# Shaping a minibinder against an archaeal amino acid-binding protein

The target is an amino acid-binding protein from Euryarchaeota, possibly a single domain of it, and the binder is an 87-residue miniprotein. Every structure and binding effect described here is a computational prediction, not a measurement.

Target: MWREILSKFSRYPAQEKVVRLLIQKGFGVNSRGRICVDDFEIPHSQIAEHLGVDRRVVEETAKKIISDESLRIIFSNLRVIPFLREVAPHLGLGVIVIEAEDPQSPGIVSGVSSVIASRGISIRQVVSDDPYFSENPRLTIITDARISPEIIEEVKKVRGVKGVTLY

Starting design: SEERELLSELFELPYEIAGENPGEREVLAVTFANPPGEGESVAEQMIKDVIAVFDKPEVQAIMTPEQREEFRRLKERFERIRARKRQ

Folding the sequences together gives this model.
Amino acid sequence: MWREILSKFSRYPAQEKVVRLLIQKGFGVNSRGRICVDDFEIPHSQIAEHLGVDRRVVEETAKKIISDESLRIIFSNLRVIPFLREVAPHLGLGVIVIEAEDPQSPGIVSGVSSVIASRGISIRQVVSDDPYFSENPRLTIITDARISPEIIEEVKKVRGVKGVTLY
Amino acid sequence: SEERELLSELFELPYEIAGENPGEREVLAVTFANPPGEGESVAEQMIKDVIAVFDKPEVQAIMTPEQREEFRRLKERFERIRARKRQ
């Protein structure tokens, strides 16, 4: 999936750097050929400076994305959501990070969320690391209440859970 | 149980501590991945996992005297619980 998108830039390593940044940050490209986050355009010079590439490379990459229908569809629909892991403890929210024995095994999210729901705690966010960008993808669950020791004990018993990190 | 009550009190310790820079706060993380040893409960192992984090010199150094004392009291209570189980 991401490999196929990045392969369209394999002959242009500097452009590939731009595309990787867009994917990892959730930055889109609007109909004017500008890199953006929702309605807010990001100056191409700032992207170029950050990546150590020429500004024209950034502009050419954005133009290539608009001109290719499959790329345009993807990058016109990328969205950013706040990842709450680091903020949640400061807001009194619960955070647990789960390491699976086999990250590709189904049922981890359902097993863990069932334990949490059985205790009457609402889940605010569930984020799974993308396996393309991580060798050891983790599952982060943000809850509306702090996680009790009993919940951690039960989550550790869910099939496929190797470890649980409490923040 | 005594272990679960102690573990609940350990969960009430502050996990937000001073950061490396002035004005920064860091959040302590505790990983519960260790299996219990022979004859130990899951709760007992979890208590050991929490204690290991708070025993780190860098964590001890930035705790307040009151926080260090509360932690010391909880550690002593854990040791008393373990001593009774060995009889």

The binder's first helix lays L7 and F11 against target P149, with F11 also reaching target S148, I152 and L166, while binder R4 forms a salt bridge with target E153. Binder V30 and F32 pair their backbones with the target strand at L166 and V164. Nearby, binder T31 and N34 hydrogen-bond to target T165 and K156, and F32 packs on target I152 and K156. From the second helix, V42 and M46 meet the target helix around E153. Binder loop residues V27 and A29 touch target P89 and Y167, respectively.

Each variant makes substitutions in the working design, the best binder so far, and is compared with it.

## 1. R4H/A29V/A33Y

The modelled interface deteriorates. Binder R4 had paired with target E153, A29 had rested on target Y167, and A33 had grazed target K162 and G163. The variant has no reliable placement, so its contacts are unknown. Histidine, shorter and mostly neutral, would be a weak stand-in for the salt bridge, but no substitution is tested alone.

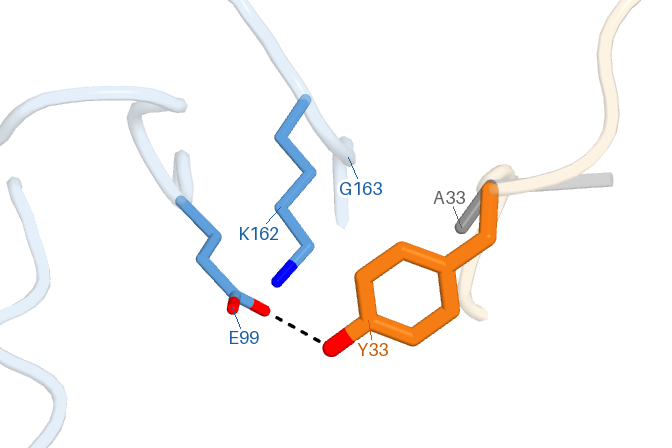
A33Y near target E99, K162 and G163, with the old side chain gray, the new one orange and target residues blue. In every panel, a dashed line is a polar contact in that particular model; the text counts only contacts that most of the models share.

## 2. R4L/E26G/A43L

This combination makes the modelled interface deteriorate, leaving the binding position uncertain. Leucine cannot keep R4's salt bridge to target E153, and a second leucine adds bulk where helical A43 had just brushed that same glutamate. Binder loop residue E26 had no consistent target contact. Any of the three could be responsible.

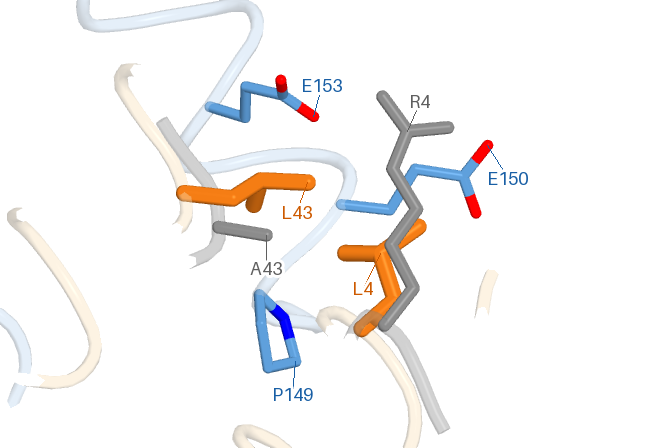
R4L and A43L with target P149, E150 and E153.

## 3. F11R

With this single substitution, the modelled interface deteriorates. The phenylalanine had covered target S148, P149, I152 and L166, whereas the arginine variant cannot be placed with confidence. A charged group probably fits poorly in this largely nonpolar patch, where little could replace the water it would shed.

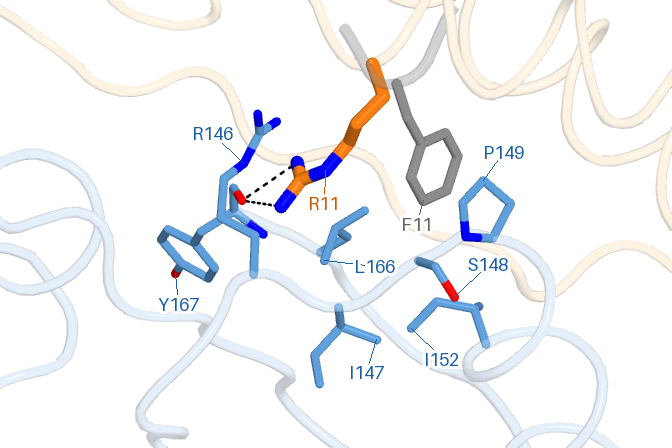
F11R among target S148, P149, I152 and L166.

## 4. V27A

Here the modelled interface improves. The binder's loop valine had packed against target P89, and the alanine makes no lasting target contact. Losing a contact does not explain the gain, although a smaller side chain may let the loop settle more comfortably. V27A enters the working design.

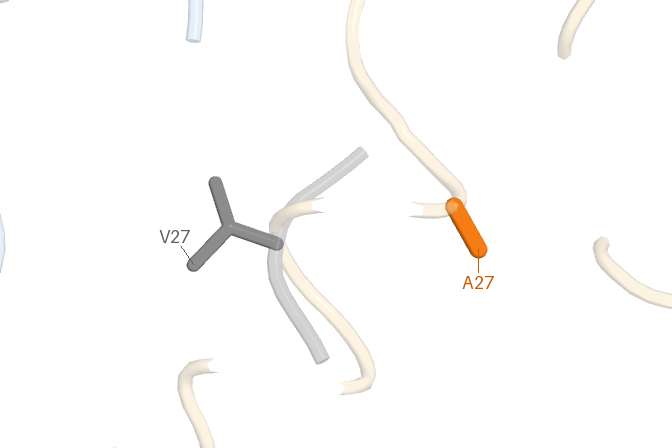
V27A, with the old binder laid onto the new pose and no target residue close enough to draw.

## 5. P22A/F32W/A33L

Together, these cause the modelled interface to deteriorate, and no dependable pose emerges. Binder P22, in a loop, had lightly touched target H90, as A33 had target K162 and G163. F32 had packed on target I152 and K156 from the paired strand. Removing proline could loosen the loop, or the two larger side chains could crowd the strand.

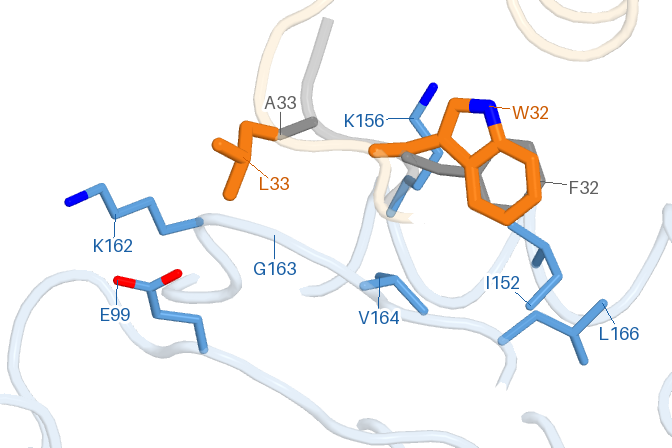
F32W and A33L near target I152, K156, K162 and G163.

## 6. R25L

The modelled interface deteriorates on this change alone. In the working design, the loop arginine packs on target P89. Leucine keeps that contact and adds target E86 and Y167, while binder F32 gains target L166. The contacts do not account for the result: touching more residues need not make a better design.

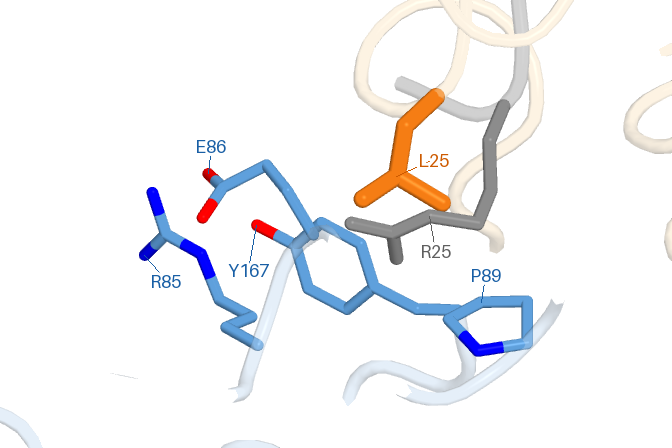
R25L beside target E86, P89 and Y167.

## 7. R4L/S8T/R25S

Again the modelled interface deteriorates. Binder L4 packs on target E150 in place of R4's salt bridge to E153. T8 only skims target P149, as serine did, and S25 trades packing on target P89 for a hydrogen bond to E86. The lost charge pair is a plausible cause, though it is not isolated.

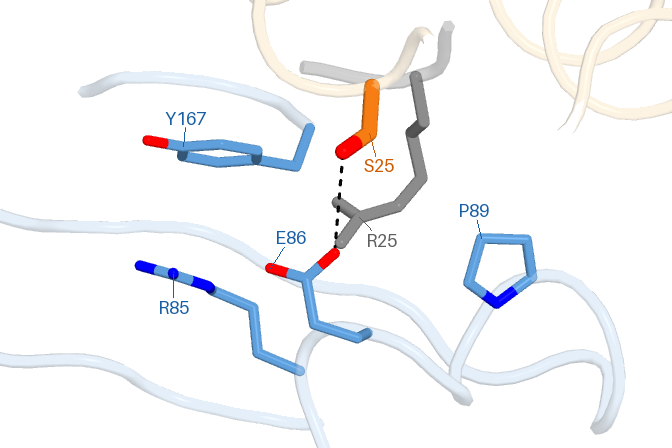
R25S with target R85, E86, P89 and Y167.

## 8. E26G

The modelled interface deteriorates sharply. In the working design, binder E26 packs on target Y167 while lying near the like-charged target E86. Removing that repulsion might seem helpful, yet the glycine variant has no trustworthy pose. Glycine gives up the packing and frees the backbone, which may unsettle the loop.

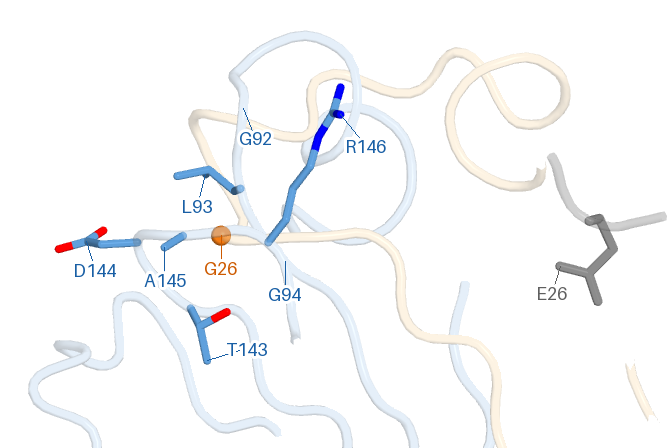
E26G, with the variant laid onto the earlier design's pose, near target G92 to G94 and T143 to R146.

## 9. F11V

This substitution leaves the modelled interface essentially unchanged, and the working design keeps F11. Valine retains target P149 and L166 but no longer reaches S148 or I152. Set beside F11R, this suggests that nonpolar character matters more here than an aromatic ring.

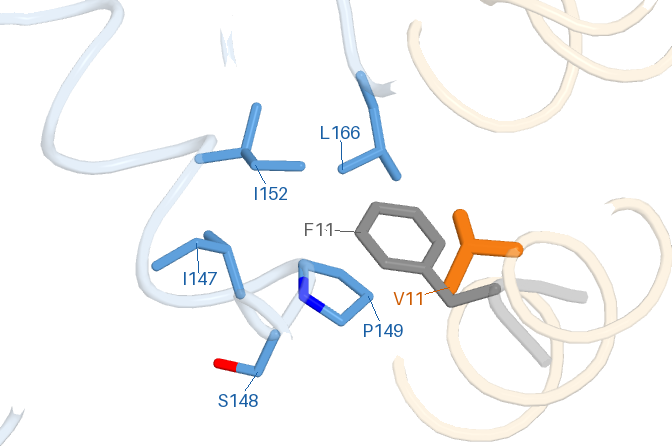
F11V facing target S148, P149, I152 and L166.

## 10. E20T/F32Q/A33S

The result is a large deterioration of the modelled interface, with no convincing placement. Binder E20, in the first helix, had no stable target contact, and A33 only a marginal one. F32 had covered target I152 and the hydrocarbon stem of K156. Polar glutamine would do this less well, making it the leading suspect of the three.

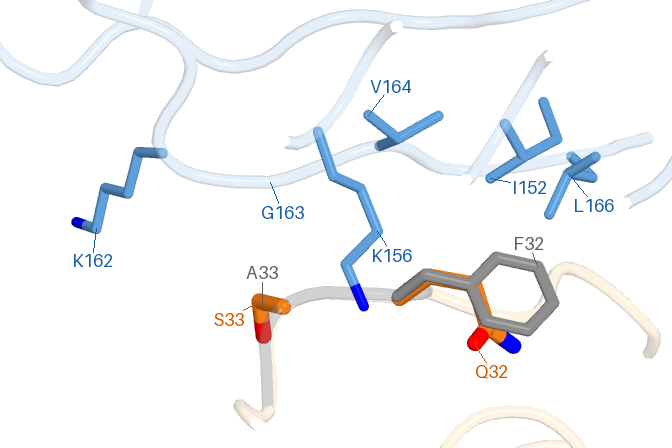
F32Q and A33S near target I152, K156, K162 and V164.

## 11. F11L/Y15W/E20V

With these changes to the first helix, the modelled interface deteriorates and the pose becomes unreliable. Binder F11 had filled the patch around target P149, Y15 had leaned on target R146, and E20 had no regular partner. Since valine is tolerated at position 11, the cause may lie in the bulkier W15 or in V20, a poor helix former.

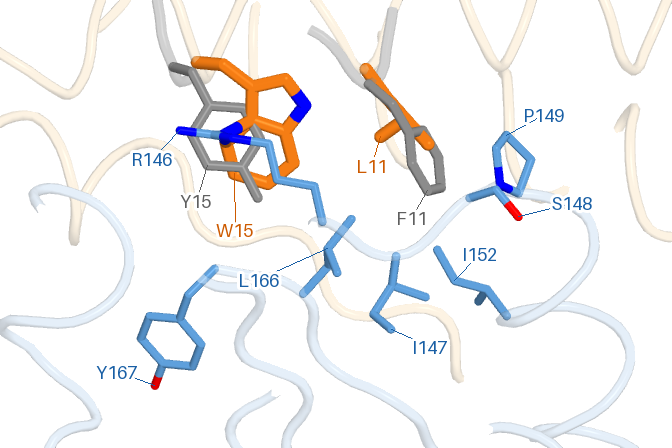
F11L and Y15W with target R146, P149, I152 and L166.

## 12. R25K/E26K/A29M

The modelled interface deteriorates severely, and the binder's position is unresolved. All three sit in the binder loop, where R25 had touched target P89 and both E26 and A29 had touched target Y167. Reversing the charge near target E86 looks attractive, but target R85 is also nearby, and methionine may need more room than alanine leaves.

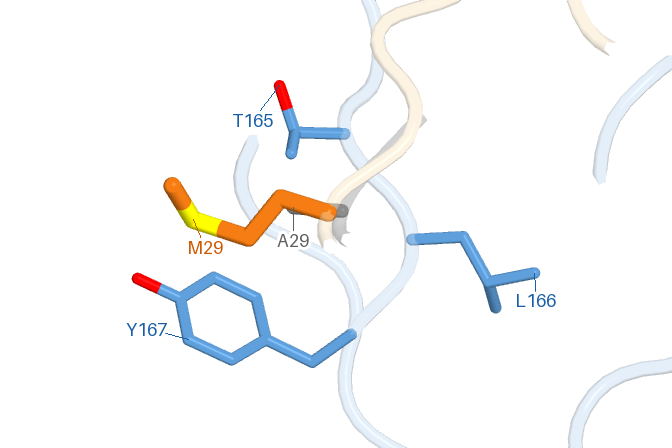
A29M beside target T165, L166 and Y167.

## 13. P14Y/T31D/V42E

The modelled interface improves greatly. Binder P14 had no persistent contact, whereas Y14 packs on target L166 and hydrogen-bonds to the backbone of target Y167. Replacing proline may also regularize the first helix. E42 keeps valine's packing on target E153 and adds a salt bridge to K156. D31 loses threonine's hydrogen bond to target T165, only brushing the strand.

Elsewhere, binder F11 and Y15 engage target I147 and binder A18 reaches target P89, while binder E12 loses a salt bridge to target R146. Y14 and E42 offer the likeliest explanations, but the gain belongs to the set, and all three are carried forward.

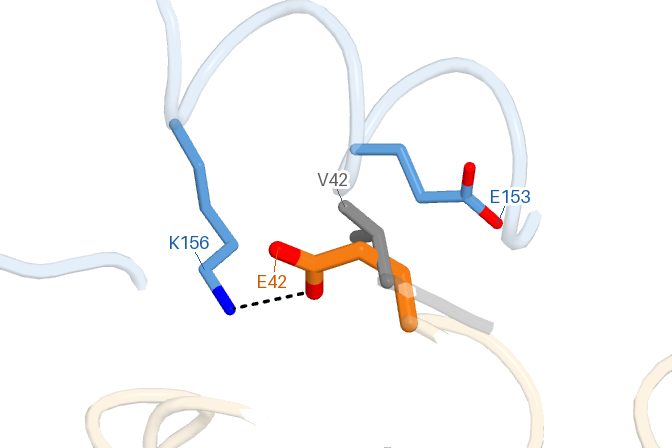
V42E with target E153 and K156.

## 14. A18L/R25S/A33Y

Under these substitutions the modelled interface improves. Binder L18 keeps alanine's contact with target P89, using a larger nonpolar side chain. Y33, where alanine had no steady partner, hydrogen-bonds to target E99 and packs on E99, K162 and G163. S25 gives up arginine's packing on target E86, P89 and Y167 and its bond to the Y167 backbone, retaining only slight contact.

Binder Y14 gains packing on target Y167, as does binder P22 on target P89 and H90. Meanwhile binder G19 loses its bond to target H90, and binder E26 leaves target Y167. All three substitutions join the working design. R25S and A33Y each appeared in an unsuccessful variant earlier, so a group's outcome does not settle each member's worth.

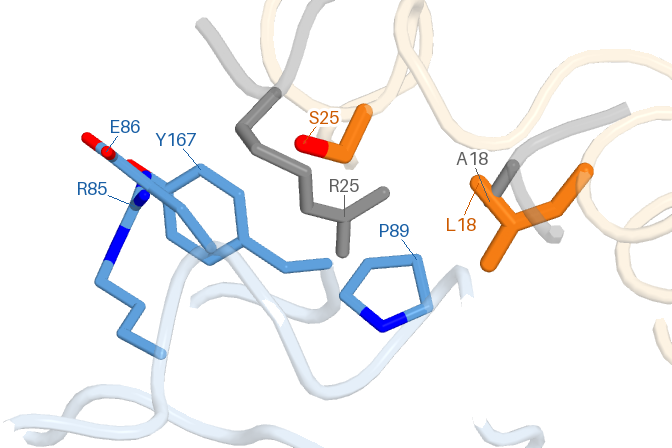
R25S and A18L with target R85, E86, P89 and Y167.

## 15. Y15D/F32Q/M46K

A steep deterioration of the modelled interface follows, with no credible pose. Binder Y15 had packed on target R146 and I147 and bonded to the I147 backbone. F32 had covered target I152, K156 and L166, and M46 had covered target P149, I152 and E153. Making all three polar or charged probably strips away much of the nonpolar packing.

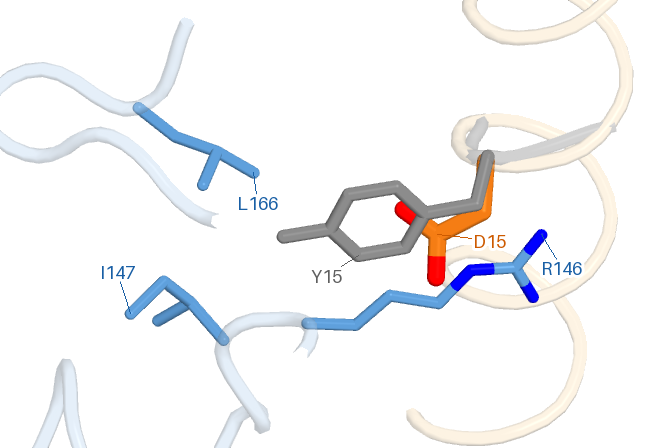
Y15D, with the variant laid onto the earlier design's pose, near target R146, I147 and L166.

## 16. E26W/F32W/M46Y

The modelled interface deteriorates markedly. Binder W26 replaces a salt bridge to target R85 with packing on R85 and Y167 and a hydrogen bond to E86. W32 keeps phenylalanine's contacts and adds a backbone hydrogen bond involving target K156. Y46 abandons methionine's hold on target P149 and I152, touching E153 and K156 instead. Binder N34 loses its bond to target K156, and binder E42 its packing on target E153 and K156. The larger rings may crowd this region, though no single cause is established.

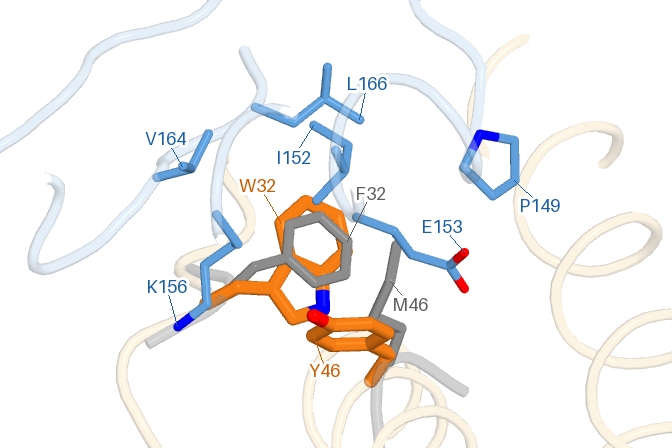
F32W and M46Y around target P149, I152, E153 and K156.

## What this target asks of a binder

The best design is variant 14, carrying P14Y/A18L/R25S/V27A/T31D/A33Y/V42E. Its interface is confidently modelled and far improved over the start.

Final design: SEERELLSELFELYYEILGENPGESEALAVDFYNPPGEGESEAEQMIKDVIAVFDKPEVQAIMTPEQREEFRRLKERFERIRARKRQ

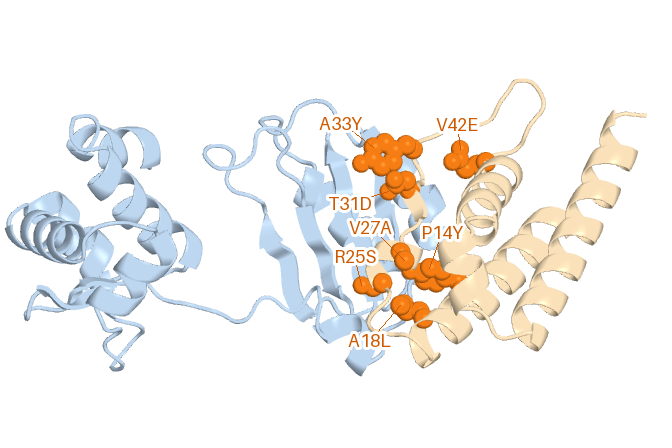
The whole final complex, with the target pale blue, the binder pale orange and side chains that differ from the start as orange spheres.

The predictions favor nonpolar cover for target P149, I152 and L166, supplied by binder L7, F11, F32 and M46. Position 11 accepts phenylalanine or valine. Beside this core, binder V30 and F32 pair with the target strand, and D31 hydrogen-bonds to target T165 in the final model.

Around the edge, the favored design uses tyrosines that both pack and hydrogen-bond: binder Y14 at target Y167, Y15 at target I147 and Y33 at target E99. Complementary charges pair binder R4 with target E153, binder E26 with target R85 and binder E42 with target K156. Binder L18 and P22 cover target P89, while position 27 does better as alanine than as valine.

The predictions argue against arginine at binder position 11, leucine at 25 and glycine at 26, each tested alone. Evidence from combined substitutions also discourages removing R4's charge or putting polar or larger side chains at positions 32 and 46.